Student: The target is an AAA+ ATPase domain-containing protein from an Anaerolineae bacterium.

Target sequence: MAVTENLLWLVIGESGSGKTTFCQQVITFARQQGADVRGLLCPARFENGAKVGFDVLDLSSGAQRRLGWHRALTPQPAWTTSAVSIGEWLLDGEALEWGNQVLRKSIPCDLLVIDEVGPLEFVAQQGWQAALQVLDSHGYRLALVTVRPSLRALARQRWTVNGETVLAQNAAPLTNWQNELNRLWRSSGLGKAE

Starting minibinder: MEEYLEELKRIKSPEELREFFRKLKEDMDEEEYEALKDYFGLDPSPESVLEQFEKNPEVILEYLRGAFKEFVASGGSYEFQ

The two are predicted to dock like this:
């Protein structure tokens, strides 16, 4: 008999608040505890201090593909079939779909990490729709989901949020949130290992 | 910026919201509006936002006000880390 405890930790912060760093710290903690960590991150690429792109990183395999190019700051790659234009970004449509495949393969797991769900997903109903689908499915013990502050209400409308952390512009280290991490970890059943 | 936030408080129908988006597009230069679309989630079109507004007007207006403030804080264009 399996009782799925699907707790959701919503981490809220503006661009540059340290959401990805916070996720990496929780991932490191979870792996040290022996948890099965899956999900997806979008690491930024920088040239001369400017963000020129970003990737999609599969947390379970470590595989990484470039997803986005900034049109104004990067020579545009020769795309053969499936570029997607979103704002000032050109996205590789095949890498975008690969990210959806990564997300669909990320459940069941102990810790599901998704950094970041944005307006493209919540509002435009595009992008990583699989992120919303796997979060809706409850196939995780604990999920860690990052969003911008403007999306808080939409996230809380869609999901039961069991923990909420708001990162200030001076991103707080994980130690400031240790009590909430410990509570969520134990309530999800991940702290039962001895 | 304050004038647009005040207009958002007064929007009561999908038609008024569509007009608000059209006004922003006319008032902003192309590069500025493209950045705003990222914050509002208007690509490929506003239809998804309008549909969600009909179902949950207060939640969508709260989102749009917050997203507009985030857009303005970024300097009206995408910021690099």
């Amino acid at each position: 008999m399996a009782v799925t405890e699907n707790l959701l930790w919503l981490v809220i912060g503006e661009s540059g608040s340290g959401k990805t760093t916070f996720c990496q710290q929780v991932i490191t903690f979870a792996r040290q505890q022996g948890a099965d960590v899956r999900g997806l991150l979008c690491p930024a690429r920088f040239e001369n201090g400017a963000k020129v792109g970003f990737d999609v990183l599969d947390l379970s395999s470590g595989a990484q593909r470039r997803l986005g190019w900034h049109r104004a700051l990067t020579p545009q790659p020769a795309w053969t079939t499936s570029a997607v234009s979103i704002g000032e970004w050109l996205l590789d449509g095949e890498a975008l779909e690969w990210g959806n495949q990564v997300l669909r393969k990320s459940i069941p797991c102990d810790l599901l990490v998704i950094d970041e769900v944005g307006p493209l997903e919540f509002v435009a109903q595009q992008g990583w729709q699989a992120a919303l689908q796997v979060l809706d499915s409850h196939g995780y013990r604990l999920a860690l989901v990052t969003v911008r502050p403007s999306l808080r209400a939409l996230a809380r409308q869609r999901w039961t949020v069991n923990g909420e952390t708001v990162l200030a512009q001076n991103a707080a280290p994980l130690t400031n949130w240790q009590n909430e991490l410990n509570r969520l970890w134990r309530s999800s059943g991940l702290g039962k290992a001895e | 910026m304050e004038e647009y936030l005040e207009e958002l408080k007064r929007i009561k129908s999908p038609e008024e919201l569509r007009e608000f988006f059209r006004k922003l597009k006319e008032d902003m230069d192309e590069e500025e509006y493209e950045a705003l679309k990222d914050y509002f989630g208007l690509d490929p079109s506003p239809e998804s936002v309008l549909e969600q507004f009909e179902k949950n007007p207060e939640v969508i207006l709260e989102y749009l006000r917050g997203a507009f403030k985030e857009f303005v804080a970024s300097g009206g264009s995408y910021e690099f880390q």

Tutor: All structures and binding effects here are model predictions, so experiments might show something different.

Student: What happens in the first trial, with E31M/E70K/F80Y in the binder?

Tutor: Predicted affinity falls sharply, and no reliable bound structure emerges. Originally, E31 sits near the like-charged target E88, E70 hydrogen-bonds to target S150, and F80 rests against target A50, H70 and L73. Reversing the charge at position 70 may be costly, but the three effects cannot be separated.

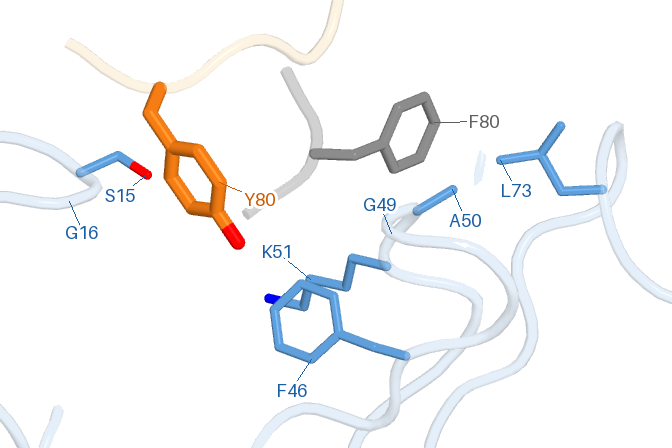
F80Y, overlaid on the earlier pose near target A50, K51 and L73, with the old side chain gray, the new one orange and target residues blue. In every panel, a dashed line is a polar contact in that particular model; the text goes by what most predictions agree on, which may be fewer bonds.

Student: What about A67G?

Tutor: The modelled interaction gets weaker. Either residue only grazes target S150, but the binder shifts, losing contacts with target V123, A124 and Q126. Glycine may loosen the fifth helix, which carries several interface residues.

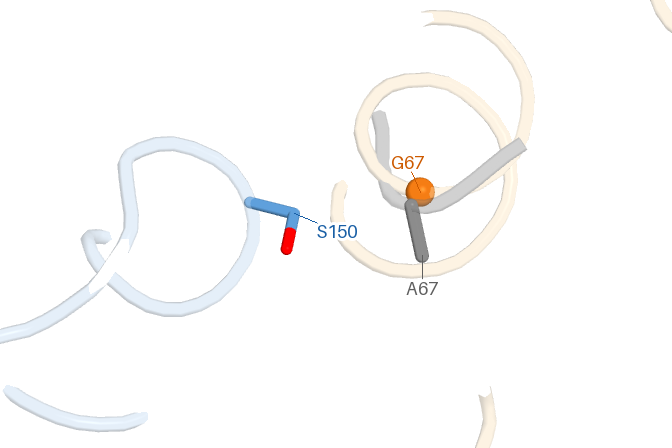
A67G beside target S150.

Student: And Y63N, on the same helix?

Tutor: It is predicted to be very damaging. Y63 lies against target V123, S150, L151 and L154, a mostly hydrophobic patch. With asparagine the binder has no dependable placement, probably because a small polar side chain cannot cover that surface.

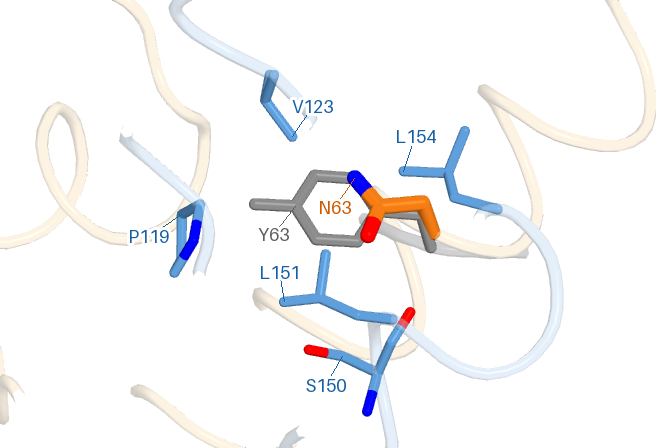
Y63N among target V123, S150, L151 and L154.

Student: How does F80L fare, in the binder's tail?

Tutor: It is predicted to be tolerated, with no clear gain. Leucine gives up the packing on target A50, H70 and L73 and merely brushes target K51, so those original contacts seem dispensable.

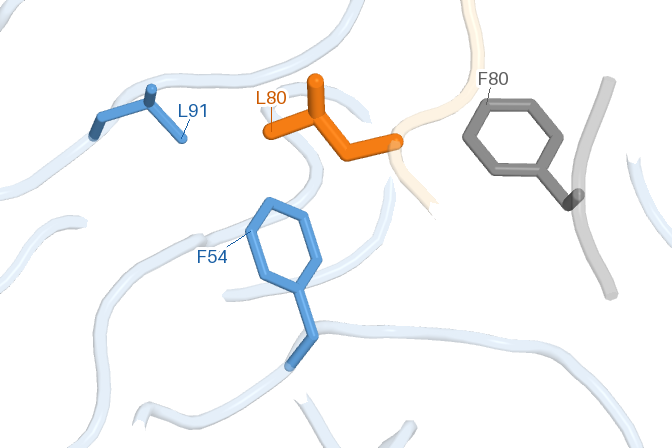
F80L near target F54 and L91, with the old binder overlaid on the new pose.

Student: What does E31S do?

Tutor: Predicted affinity is essentially unchanged. Serine removes the like-charge pairing with target E88 but makes no lasting contact itself, while binder F80 trades target A50 and L73 for K51 and F54. The repulsion apparently matters little, and the starting design remains the current lead.

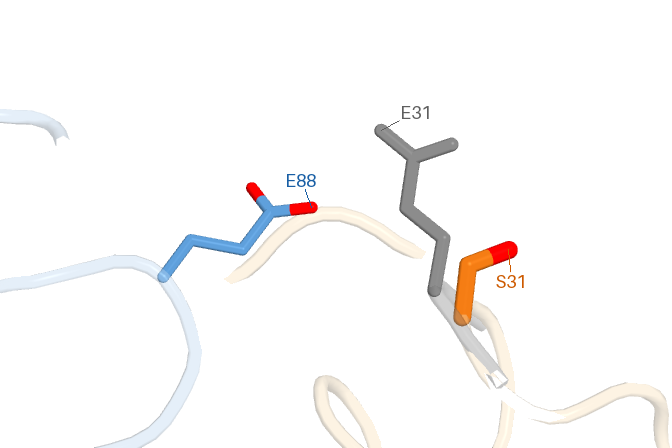
E31S near target E88.

Student: How about S48W/E70D/Y78M?

Tutor: That underperforms badly in silico. Tryptophan lies against target V123 and Q125 but lacks serine's hydrogen bond to the V123 backbone. The shorter D70 loses target S150 and sits near the like-charged target E14, while M78 gives up the packing on target W89. The binder also shifts, and any of these changes could contribute.

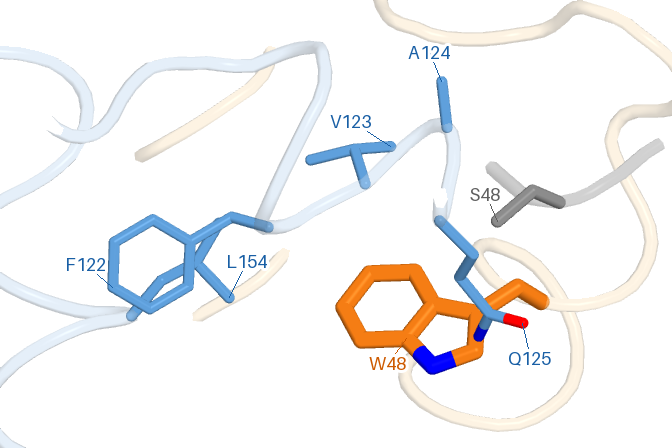
S48W beside target V123, A124 and Q125.

Student: What comes of D43V?

Tutor: Predicted affinity rises, making this the current lead. In this binder loop, aspartate's hydrogen bond to the backbone of target G87 gives way to one from valine's own backbone to target Q126. Binder Y39 also gains hydrogen bonds to target R148. An uncharged side chain may sit more comfortably near target I86, letting the surroundings settle.

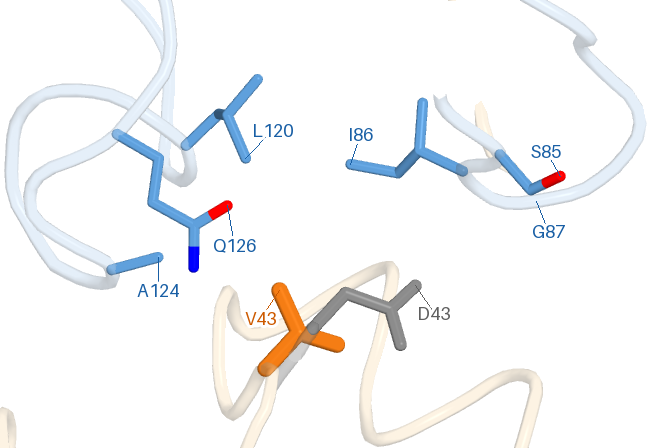
D43V near target I86, G87 and Q126.

Student: On that background, what about V43L/E70F/S77T?

Tutor: The modelled interaction gets much weaker, with no trustworthy pose. In the current lead, V43 bonds to target Q126, S77 to target E88, and E70 to target S150, with a salt bridge to target R148 too. Phenylalanine cannot supply E70's polar interactions, a plausible cause that this combination does not isolate.

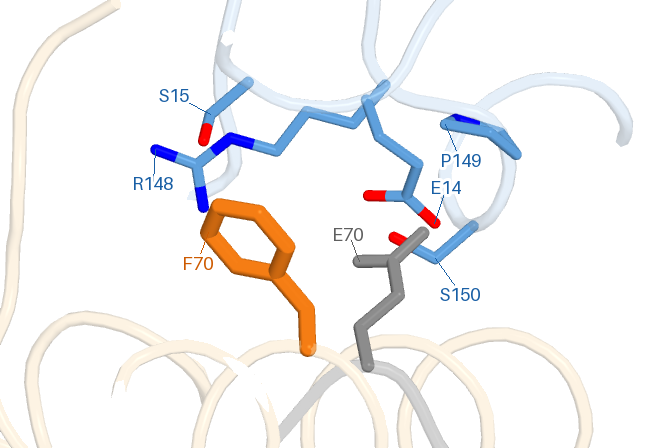
E70F near target R148 and S150.

Student: And S48N, in the fourth helix?

Tutor: It is predicted to be harmless but no better, so it is not kept. Asparagine only skims target V123, A124 and Q125. Serine's bond to the V123 backbone disappears, as does binder Q52's bond to the backbone of target F122, suggesting that neither is essential.

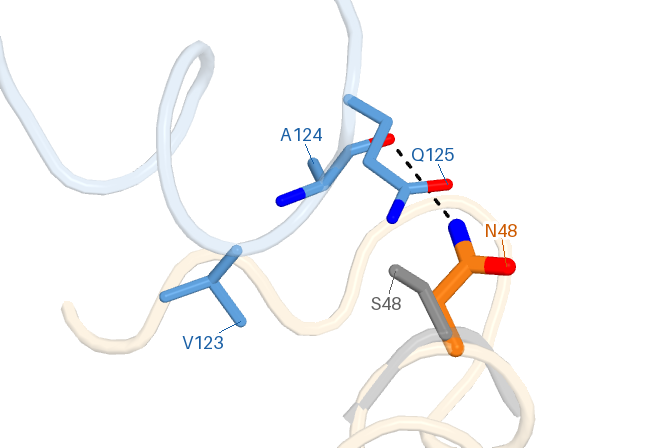
S48N beside target V123, A124 and Q125.

Student: What does A67V/E70A/Q81F give?

Tutor: A steep drop in predicted affinity. Valine, like alanine, hardly reaches target S150. F81 leaves glutamine's partners, target S15, K19 and E116, for the hydrophobic F54, W89 and L91. However, A70 loses the bonds to target S150 and R148, the binder shifts, and its Y39 lets go of R148. The new packing evidently does not compensate.

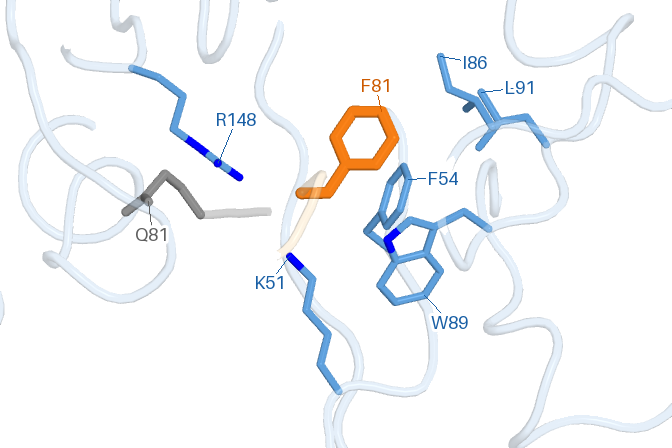
Q81F near target F54, W89 and L91, with the old binder overlaid on the new pose.

Student: How does V43A/V59L/E70I compare?

Tutor: It is predicted to be very harmful, and no convincing complex forms. Leucine might crowd the spot where V59 meets target A153, L154 and Q157, and alanine trims the loop side chain near target Q126. Isoleucine again removes E70's polar bonds, so the blame stays uncertain.

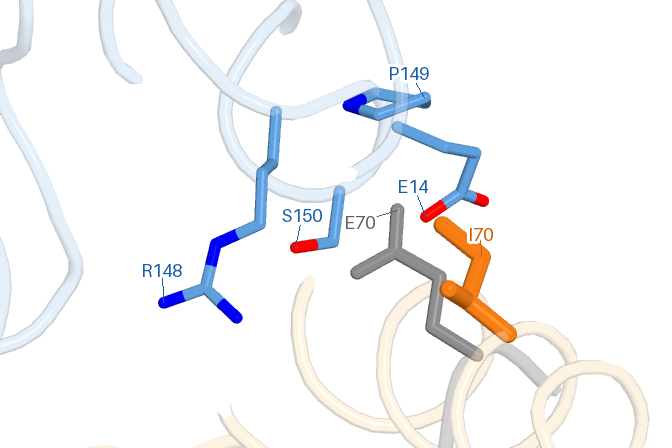
E70I near target R148 and S150.

Student: What about E70R alone?

Tutor: The modelled interaction weakens drastically, leaving no reliable pose. This time position 70 is isolated. Arginine replaces the salt-bridge partner of target R148 with a like charge and probably disrupts the bonds to target S150. Since variants with neutral residues or aspartate also fare poorly, I infer that both glutamate's charge and its reach matter.

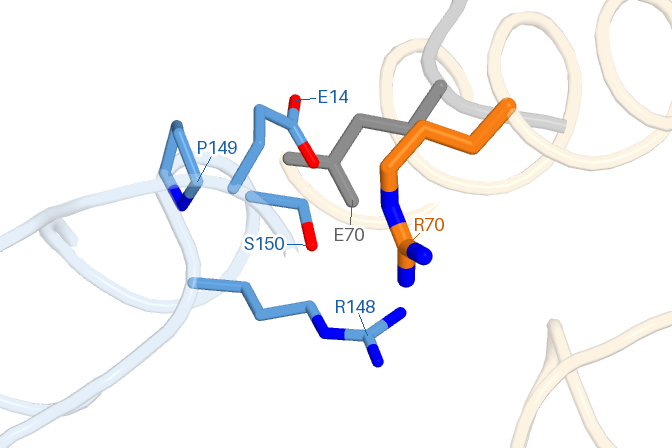
E70R near target E14, R148 and S150.

Student: And D38T/E70W/Q81M?

Tutor: It falls far behind the current lead in silico. T38 preserves the contact with target I86 and the bond to the backbone of target G87. M81 stays against target S15 and E116, adding a backbone bond to target K51. W70, though, abandons target S150 and R148 for E14, and binder Y39 loses its bonds to R148. Losing glutamate is the likeliest explanation.

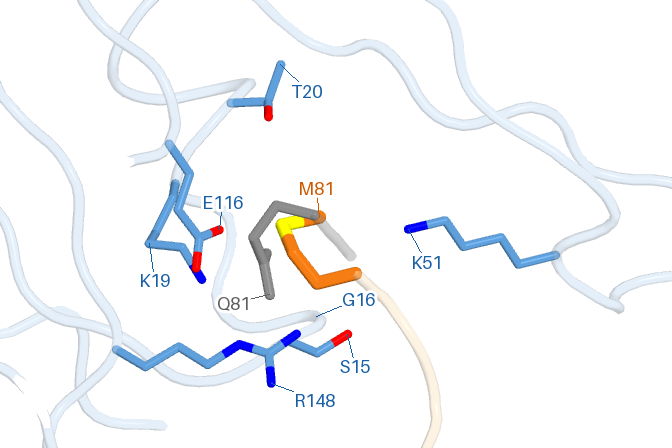
Q81M near target S15, K51 and E116.

Student: What happens with Y39H/Y63F/F80Y?

Tutor: The combination is predicted to be advantageous and becomes the current lead. F63 keeps tyrosine's partners and adds target P119, suggesting that the ring matters more than the hydroxyl. Y80 keeps phenylalanine's packing on target F54, I86 and W89 and adds L91. H39 loses the hydrogen bonds to target R148, but the backbone of binder E79 picks one up. Broader hydrophobic contact may explain the gain, though no single substitution can be credited.

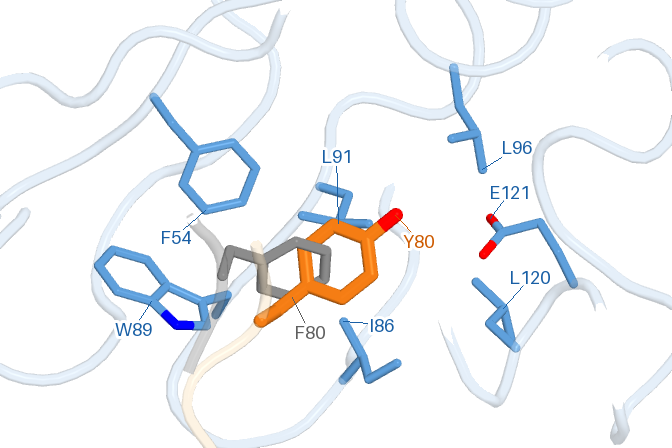
F80Y among target F54, I86, W89 and L91.

Student: How does E62Q/E79S/Q81Y do?

Tutor: Predicted affinity falls. Q62 loosens the contact with target A153, and S79 keeps the backbone bond to target R148 but stops touching target S15. Y81 leaves target C42 to pack on F54 and form a backbone bond to K51, while binder Y80 loses target L91. The neighbouring tyrosines may compete for one surface.

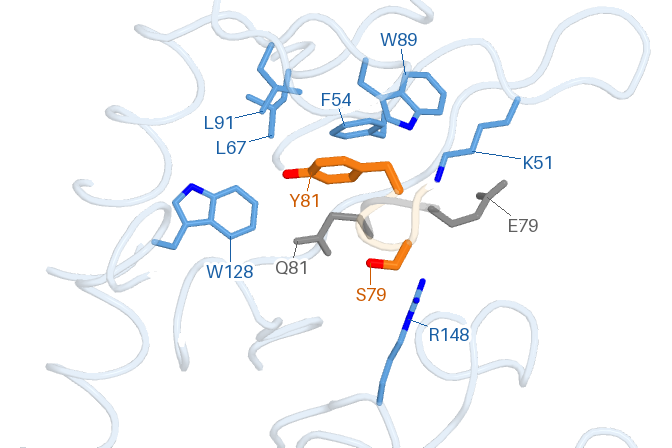
Q81Y and E79S near target K51, F54, L91 and R148.

Student: And D38G/V49A/Q81N?

Tutor: That outperforms the current lead in silico and replaces it. G38 loses the bond to the backbone of target G87, and it and A49 make only faint contact with target I86 and V123, respectively. N81 exchanges target C42 for a backbone bond to K51, and binder Y78 gains one to target W89. Smaller side chains may let the tail settle, but Y81 and M81 also bond to K51, so the contacts do not fully explain the gain.

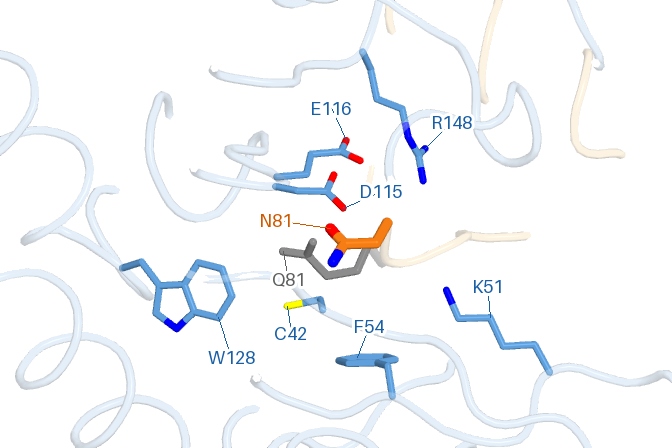
Q81N near target C42, K51 and F54.

Student: Which design comes out best overall?

Tutor: The one carrying D38G/Y39H/D43V/V49A/Y63F/F80Y/Q81N. Its predicted affinity is far above the starting design's, and its interface is modelled with confidence.

Final sequence: MEEYLEELKRIKSPEELREFFRKLKEDMDEEEYEALKGHFGLVPSPESALEQFEKNPEVILEFLRGAFKEFVASGGSYEYN

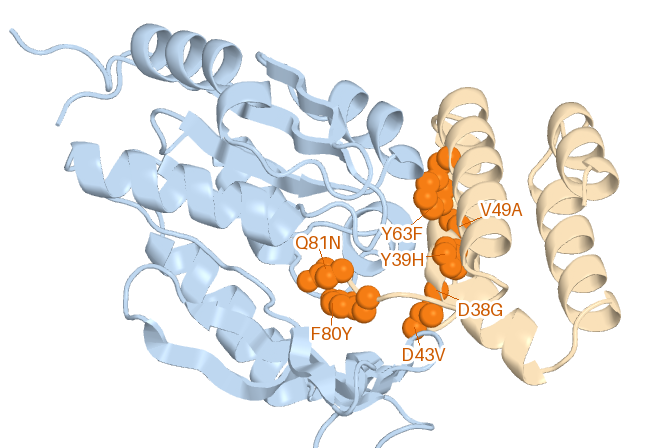
The final complex, with the target pale blue, the binder pale orange and side chains that differ from the start as orange spheres.

Student: So what does this target want from a binder?

Tutor: The predictions favor a helix with glutamate at 70, hydrogen-bonded to target S150 near R148, and an aromatic ring at 63, covering target P119, V123, L151 and L154. Binder V59 extends that packing, while S48, Q52 and N56 add hydrogen bonds along the target's F122–V123 backbone and to Q157, though 48 accepts asparagine.

They also favor valine over aspartate at 43, against target I86. The best tail lays Y78 and Y80 across the target surface formed by F54, I86, W89 and L91, held by backbone bonds that include those to target K51 and R148. Small residues at 38 and 49 and asparagine at 81 are supported only as a group.

The changes to avoid, on these predictions, are replacing E70, putting a small polar residue at 63 and introducing glycine at 67.